A proline flanked by a valine and a glycine sits in a loop of Rrp4, an exosome complex component from Methanothermus fervidus. This protein was the target for a helical minibinder of 63 residues.

Target sequence: MLFVKERDIVVPGEKLAGNDYIAGRGTFIEEDKIYSSVVGLVSIKGKRIEVIPLQGKYIPKKNDSVIGKVVDVKFARWIVDIRSPYSAILPVSEVIDKGKKNLEEIFGIGDTLFLKIIEVDEVKKVKLGLHEGGPIKLEGGTLAYITPSKVPRVIGRKGSMIKMLKKLTNCEILLGQNGVIWVKGDKKMEEIVKRALEMIDREAHTSGLTDRVKEFIIRSIE

Starting binder: MSPEEKLLQMNLEKYYKLEQTRKVQIYFFVSLFRIFGPTESVLKEFKKLDEDIQEEALRVYYQ

Predicted structure:
Amino acid sequence: MLFVKERDIVVPGEKLAGNDYIAGRGTFIEEDKIYSSVVGLVSIKGKRIEVIPLQGKYIPKKNDSVIGKVVDVKFARWIVDIRSPYSAILPVSEVIDKGKKNLEEIFGIGDTLFLKIIEVDEVKKVKLGLHEGGPIKLEGGTLAYITPSKVPRVIGRKGSMIKMLKKLTNCEILLGQNGVIWVKGDKKMEEIVKRALEMIDREAHTSGLTDRVKEFIIRSIE
Amino acid sequence: MSPEEKLLQMNLEKYYKLEQTRKVQIYFFVSLFRIFGPTESVLKEFKKLDEDIQEEALRVYYQ
Repeated sequence: MLFVKERDIVVPGEKLAGNDYIAGRGTFIEEDKIYSSVVGLVSIKGKRIEVIPLQGKYIPKKNDSVIGKVVDVKFARWIVDIRSPYSAILPVSEVIDKGKKNLEEIFGIGDTLFLKIIEVDEVKKVKLGLHEGGPIKLEGGTLAYITPSKVPRVIGRKGSMIKMLKKLTNCEILLGQNGVIWVKGDKKMEEIVKRALEMIDREAHTSGLTDRVKEFIIRSIE
Repeated sequence: MSPEEKLLQMNLEKYYKLEQTRKVQIYFFVSLFRIFGPTESVLKEFKKLDEDIQEEALRVYYQ
């Protein structure tokens, strides 16, 4: 017996399921019922119920730049995954001013988009729009992922870290404030950038990080 | 109200509608600290707990 739905946000002590389910991550059992042990998102896979913590998830803010993936195409909008507990939509009115017939011909499922958050009007709902200028659809390259709260460390003071990454590897790099990073360049350099980003994610709180990342990249090129 | 404040208030509302056992109190505030940090809003609610529960929650959070 289920008391919650997939992707519900729950708090500790909320009843999730009866003993006909298997308790997973983020849950505890009491009196043959399954309860949440964290603030998080309900995840139901068959008979297994989990709560995925909100810690480290992207919480959208107006005017943030995000990199997202189209996961569905509806009548008047695209549904975009932005690695957030919030549903994100791109309305056709933000893209087309004249009645275009086939939205999938503009952006299809699986397309990677560089977008802007224009409205967050509910805890669960995000409205996306386009940047003025610059790319919208990102083609080629690869995606890297970092904890969203650590994106400022990838930028660095006055952009010093991101400029160094671009200069040493000759890669195009676009940062989503949702922790999605698009990297396009030589395949070897793309991999070096991804490893540098993993190092930044791991060591973001430490001193001397910029020099260590620079040294790592130089050694990896050699 | 910011989206972060709205999320905090929604979670507080849900929490206060539940039975606040010791386990629930500790789990909830550890989660809030991990999501929002020890902000003024979070600490205001945290300080309403009995002191022994506050100490346990901090011990779990800093582990």

All structures and outcomes here were computed rather than measured, and real binding may differ. Each mutant was made from the current lead, the best binder so far, and compared with it.

The first mutant combined Y15F in helix 1 with Y27D in helix 2. The starting design could not be placed reliably on the target, so its residues had no known contacts. The predicted consequence for complex formation was negligible.

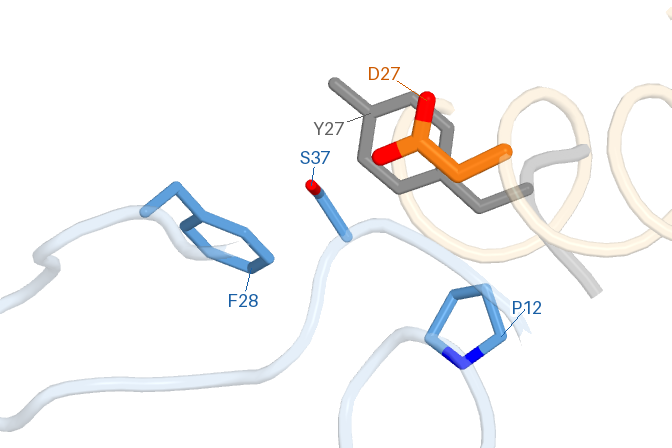
Y27D with target Pro12, Phe28 and Ser37, the old side chain in gray, the new in orange and the target's residues in blue. Throughout, dashed lines are the polar contacts of just the one model drawn; the text goes by what most predictions agree on, which may be fewer bonds.

F28I exchanged an aromatic ring in helix 2 for a branched side chain. In the prediction, it looked like a step backward. No dependable pose emerged to explain why.

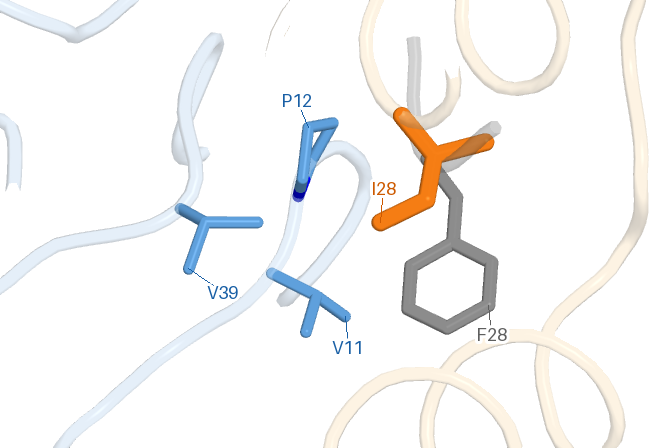
F28I with target Val11, Pro12 and Val39.

P3M and Y15M put two methionines into helix 1. The computed result was worse than the current lead's, with the binder's placement still uncertain.

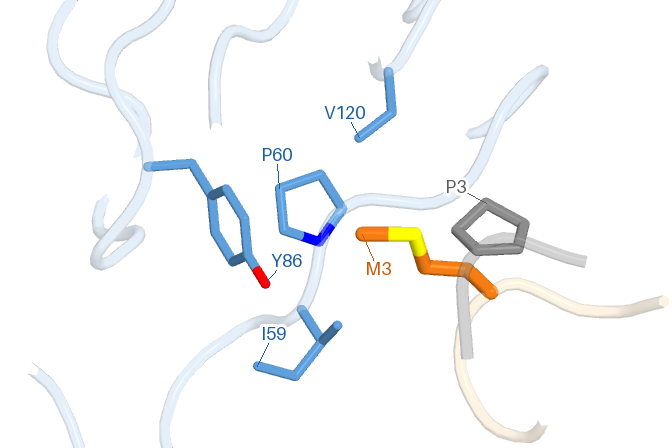
P3M with target Ile59, Pro60, Tyr86 and Val120.

E4W and K6L replaced two charges in helix 1 with hydrophobic groups. The modelled hold on the target was neither firmer nor looser. Extra hydrophobic surface here did not settle the pose.

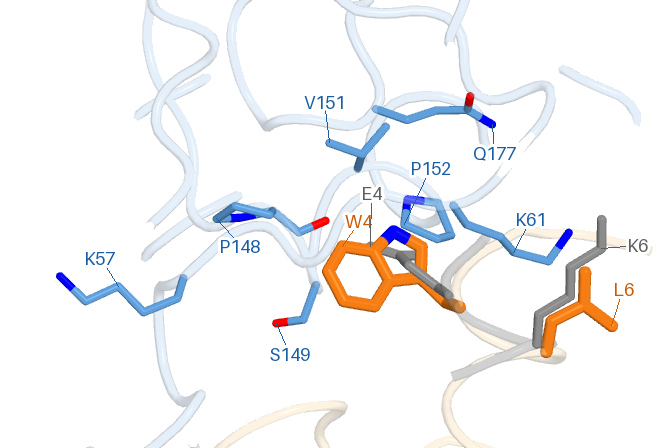
E4W and K6L with target residues including Lys57, Lys61 and Pro148.

S31M and I35F enlarged two side chains a turn apart in helix 2. Together they were predicted to make a poorer binder, though neither could be singled out as the cause.

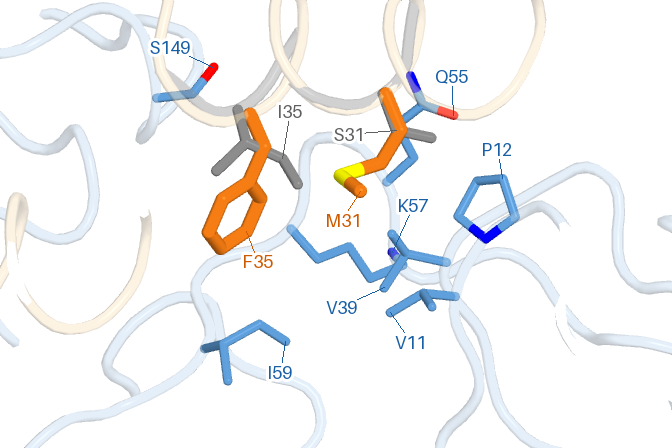
S31M and I35F with target residues including Val11, Val39 and Gln55.

N11E added a negative charge to helix 1, while K47R kept a positive one in helix 3. Estimated affinity fell below the current lead's, again without trustworthy contacts to interpret.

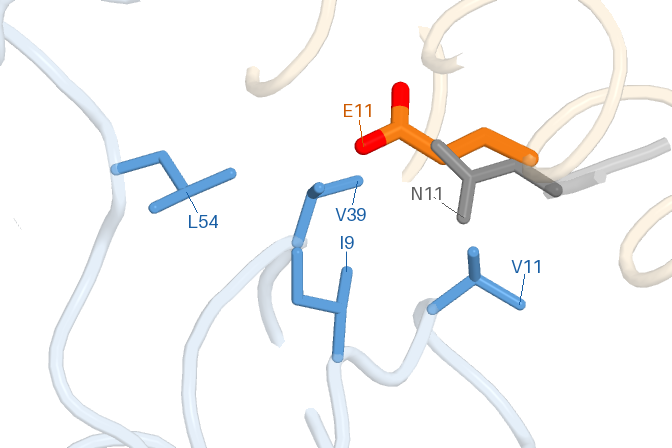
N11E with target Ile9, Val11, Val39 and Leu54.

E4Q and K14Y neutralized two charged positions in helix 1. For complex formation, the expected consequence was a loss, and the pose remained unresolved.

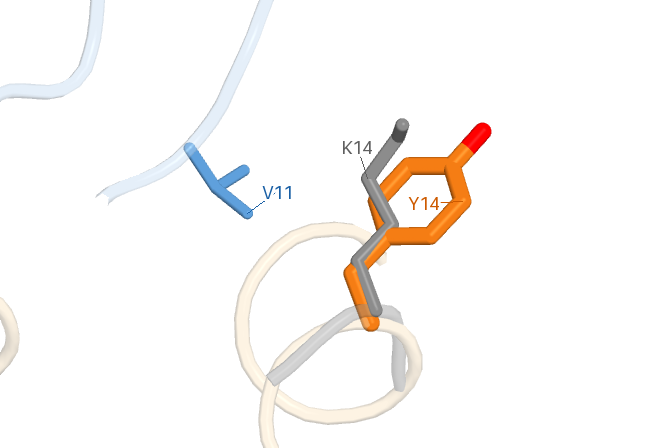
K14Y with target Val11.

P3E and K47E introduced glutamates into helices 1 and 3. As modelled, this more acidic binder looked like a setback, for no evident structural reason.

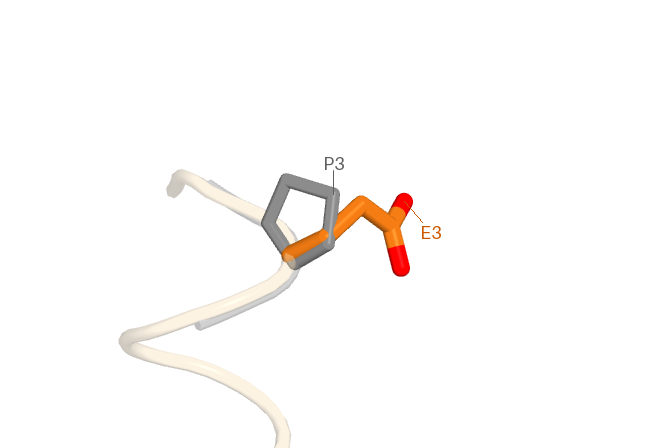
P3E, with the old binder overlaid on the new pose.

Y15F removed a hydroxyl from helix 1, this time alongside Y62R in helix 4. Against the current lead, the prediction was far better, and both mutations were carried forward. The binder now had a defined pose, in which its Phe15 grazed target Val11 and Pro12 and its Arg62 made no lasting contact. Phenylalanine may suit that nonpolar patch better than tyrosine, in which case Y27D perhaps masked the benefit earlier. Neither Y15F nor Y62R was tested alone, however, so the credit could not be assigned.

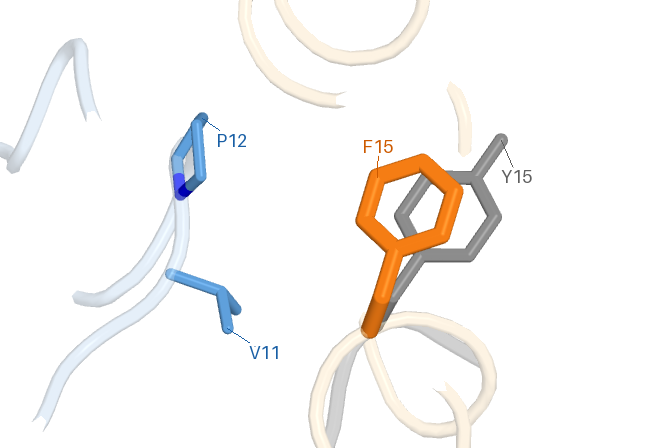
Y15F with target Val11 and Pro12.

K6E reversed the charge of a lysine that brushed target Glu122. The predicted hold was looser. Binder Glu6 found no stable partner, Pro3 left target Pro60 and Val120, and binder Glu4 left target Ile59, although binder Ile35 gained contact with target Gln55. Repulsion between the new glutamate and target Glu122 may have displaced the start of the helix.

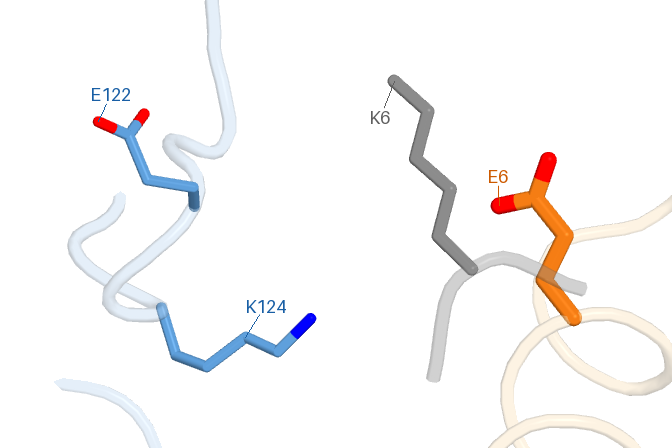
K6E with target Glu122 and Lys124.

P3W and L18S replaced a proline resting on target Pro60, Lys61 and Val120 and a loop leucine lying against target Gly13 and Glu14. The pair was predicted to make a far poorer binder. A reliable pose was no longer found. Tryptophan's bulk, the loss of leucine's packing, or both could have been responsible.

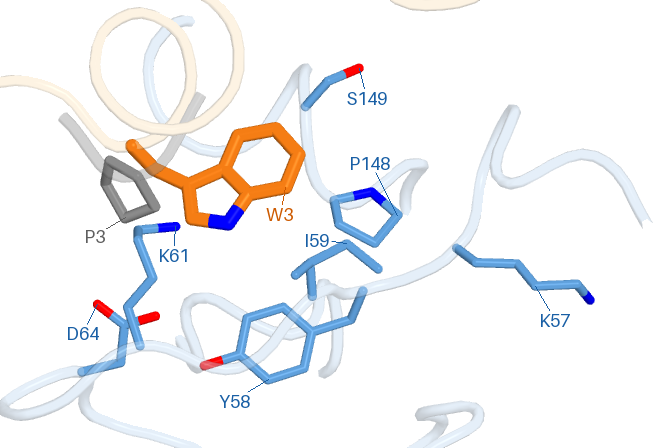
P3W with target residues including Lys57, Ile59 and Lys61.

N11L changed a helix 1 asparagine that leaned on target Val11. Estimated affinity was far higher, and this mutant became the current lead. Binder Leu11 reached both Val11 and Val39 of the target, even as binder Pro3 and Glu4 lost their packing against target Pro60 and Ile59, respectively. Valine side chains offer an amide no hydrogen bonds, so a similarly sized hydrocarbon probably fitted better. The earlier setback with N11E was consistent with this, although that mutant also carried K47R.

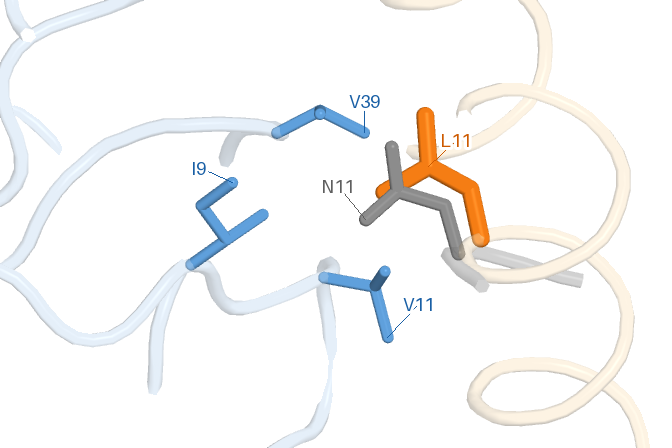
N11L with target Ile9, Val11 and Val39.

V24S put a small polar residue in place of a helix 2 valine covering target Pro12 and Gly13. It made no clear difference to predicted complex formation, and the valine stayed. Serine only skimmed those residues, but binder Pro3, Glu4 and Lys6 gained packing against target Pro60, Ile59 and Glu122, respectively, which may have compensated.

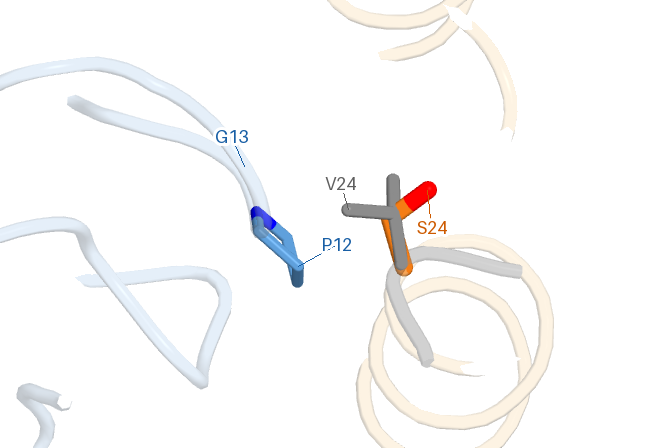
V24S with target Pro12 and Gly13.

F28M and R34Y altered helix 2, where the phenylalanine touched target Val11, Pro12 and Val39 and the arginine touched target Gln55. The mutant looked like a slight improvement in the prediction and became the current lead. Binder Met28 kept contact with target Val11 and Pro12 but not Val39, while binder Tyr34 lightly touched target Gly56 and Lys57. These contacts did not readily explain the gain.

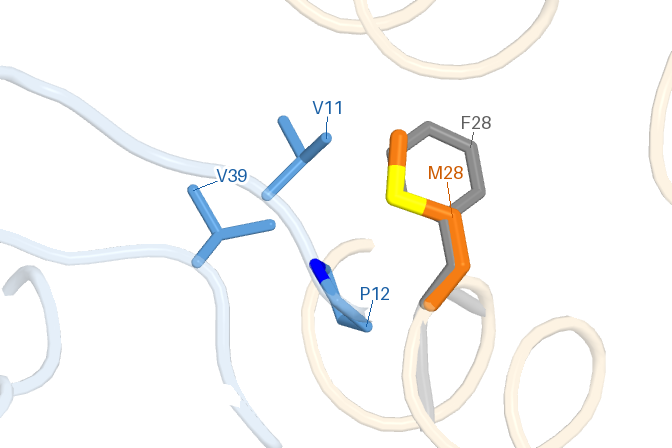
F28M with target Val11, Pro12 and Val39.

M28F reverted the methionine lying on target Val11 and Pro12, leaving binder Tyr34 in place. The computed result was about equivalent, so the current lead kept methionine. The ring regained target Val39, binder Tyr34 settled against target Lys57 and Pro85, and binder Pro3 met target Glu198. Meanwhile, the salt bridges from binder Glu4 and Lys23 to target Lys57 and Glu30 disappeared, as did the packing of binder Val24 on target Gly13. Either side chain seemed acceptable at position 28, tentatively pointing to R34Y as the source of the preceding small gain.

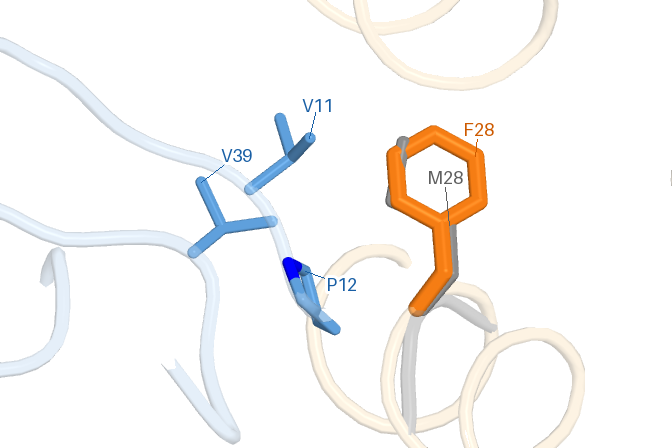
M28F with target Val11, Pro12 and Val39.

K14Y, now alone, replaced a lysine that lay along target Val11 and formed a salt bridge with target Glu14. Judged against the current lead, the modelled hold was looser. Tyrosine touched both residues and hydrogen-bonded to the glutamate. Binder Glu4 switched its salt bridge from target Lys57 to Lys61, which binder Pro3 also reached, and binder Met10 left target Ile9. A neutral hydroxyl was probably an incomplete substitute for a charge pair.

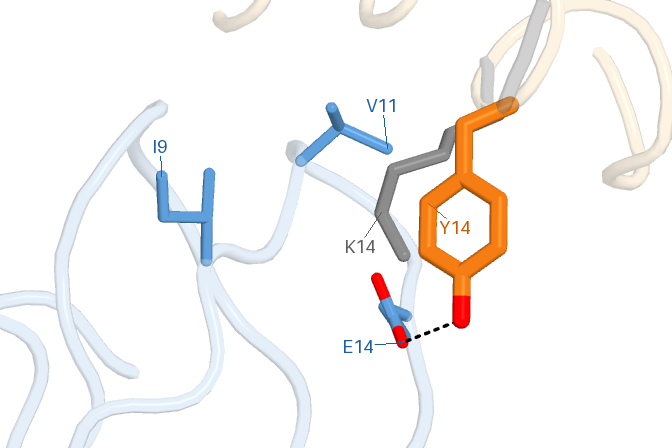
K14Y with target Ile9, Val11 and Glu14.

The best design overall carried N11L, Y15F, F28M, R34Y and Y62R. It had a confidently modelled interface and was predicted to be far better than the start.

Final binder: MSPEEKLLQMLLEKFYKLEQTRKVQIYMFVSLFYIFGPTESVLKEFKKLDEDIQEEALRVYRQ

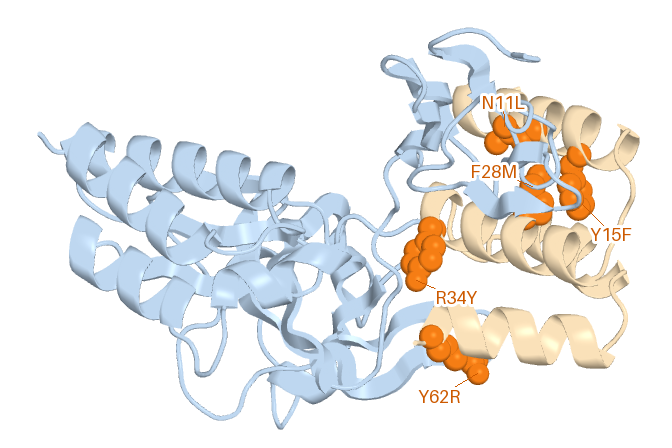
The final complex, with the target in pale blue, the binder in pale orange and the side chains that differ from the start as orange spheres.

The predictions favored nonpolar cover for target Val11, Pro12 and Val39. On the binder, the clearest case was leucine at position 11, accompanied by phenylalanine at 15 and methionine or phenylalanine at 28. Around this center, binder Met10 met target Ile9, binder Leu18 met target Gly13 and Glu14, and binder Tyr27 met target Pro12, Phe28 and Ser37. Binder Ser31 hydrogen-bonded to the backbone of target Val39, and binder Ile35 covered target Val39 and Leu54. None of these surrounding positions was varied alone, whereas position 24 was, and accepted valine or serine.

At the rim, the favored design paired binder Lys14, Lys23 and Glu4 with target Glu14, Glu30 and Lys57, with the best evidence for the lysine at 14. The predictions argued against a polar side chain at binder position 11, tyrosine at 14, glutamate at 6 and, in the starting design at least, isoleucine at 28. They also disfavored S31M with I35F and, most strongly, P3W with L18S.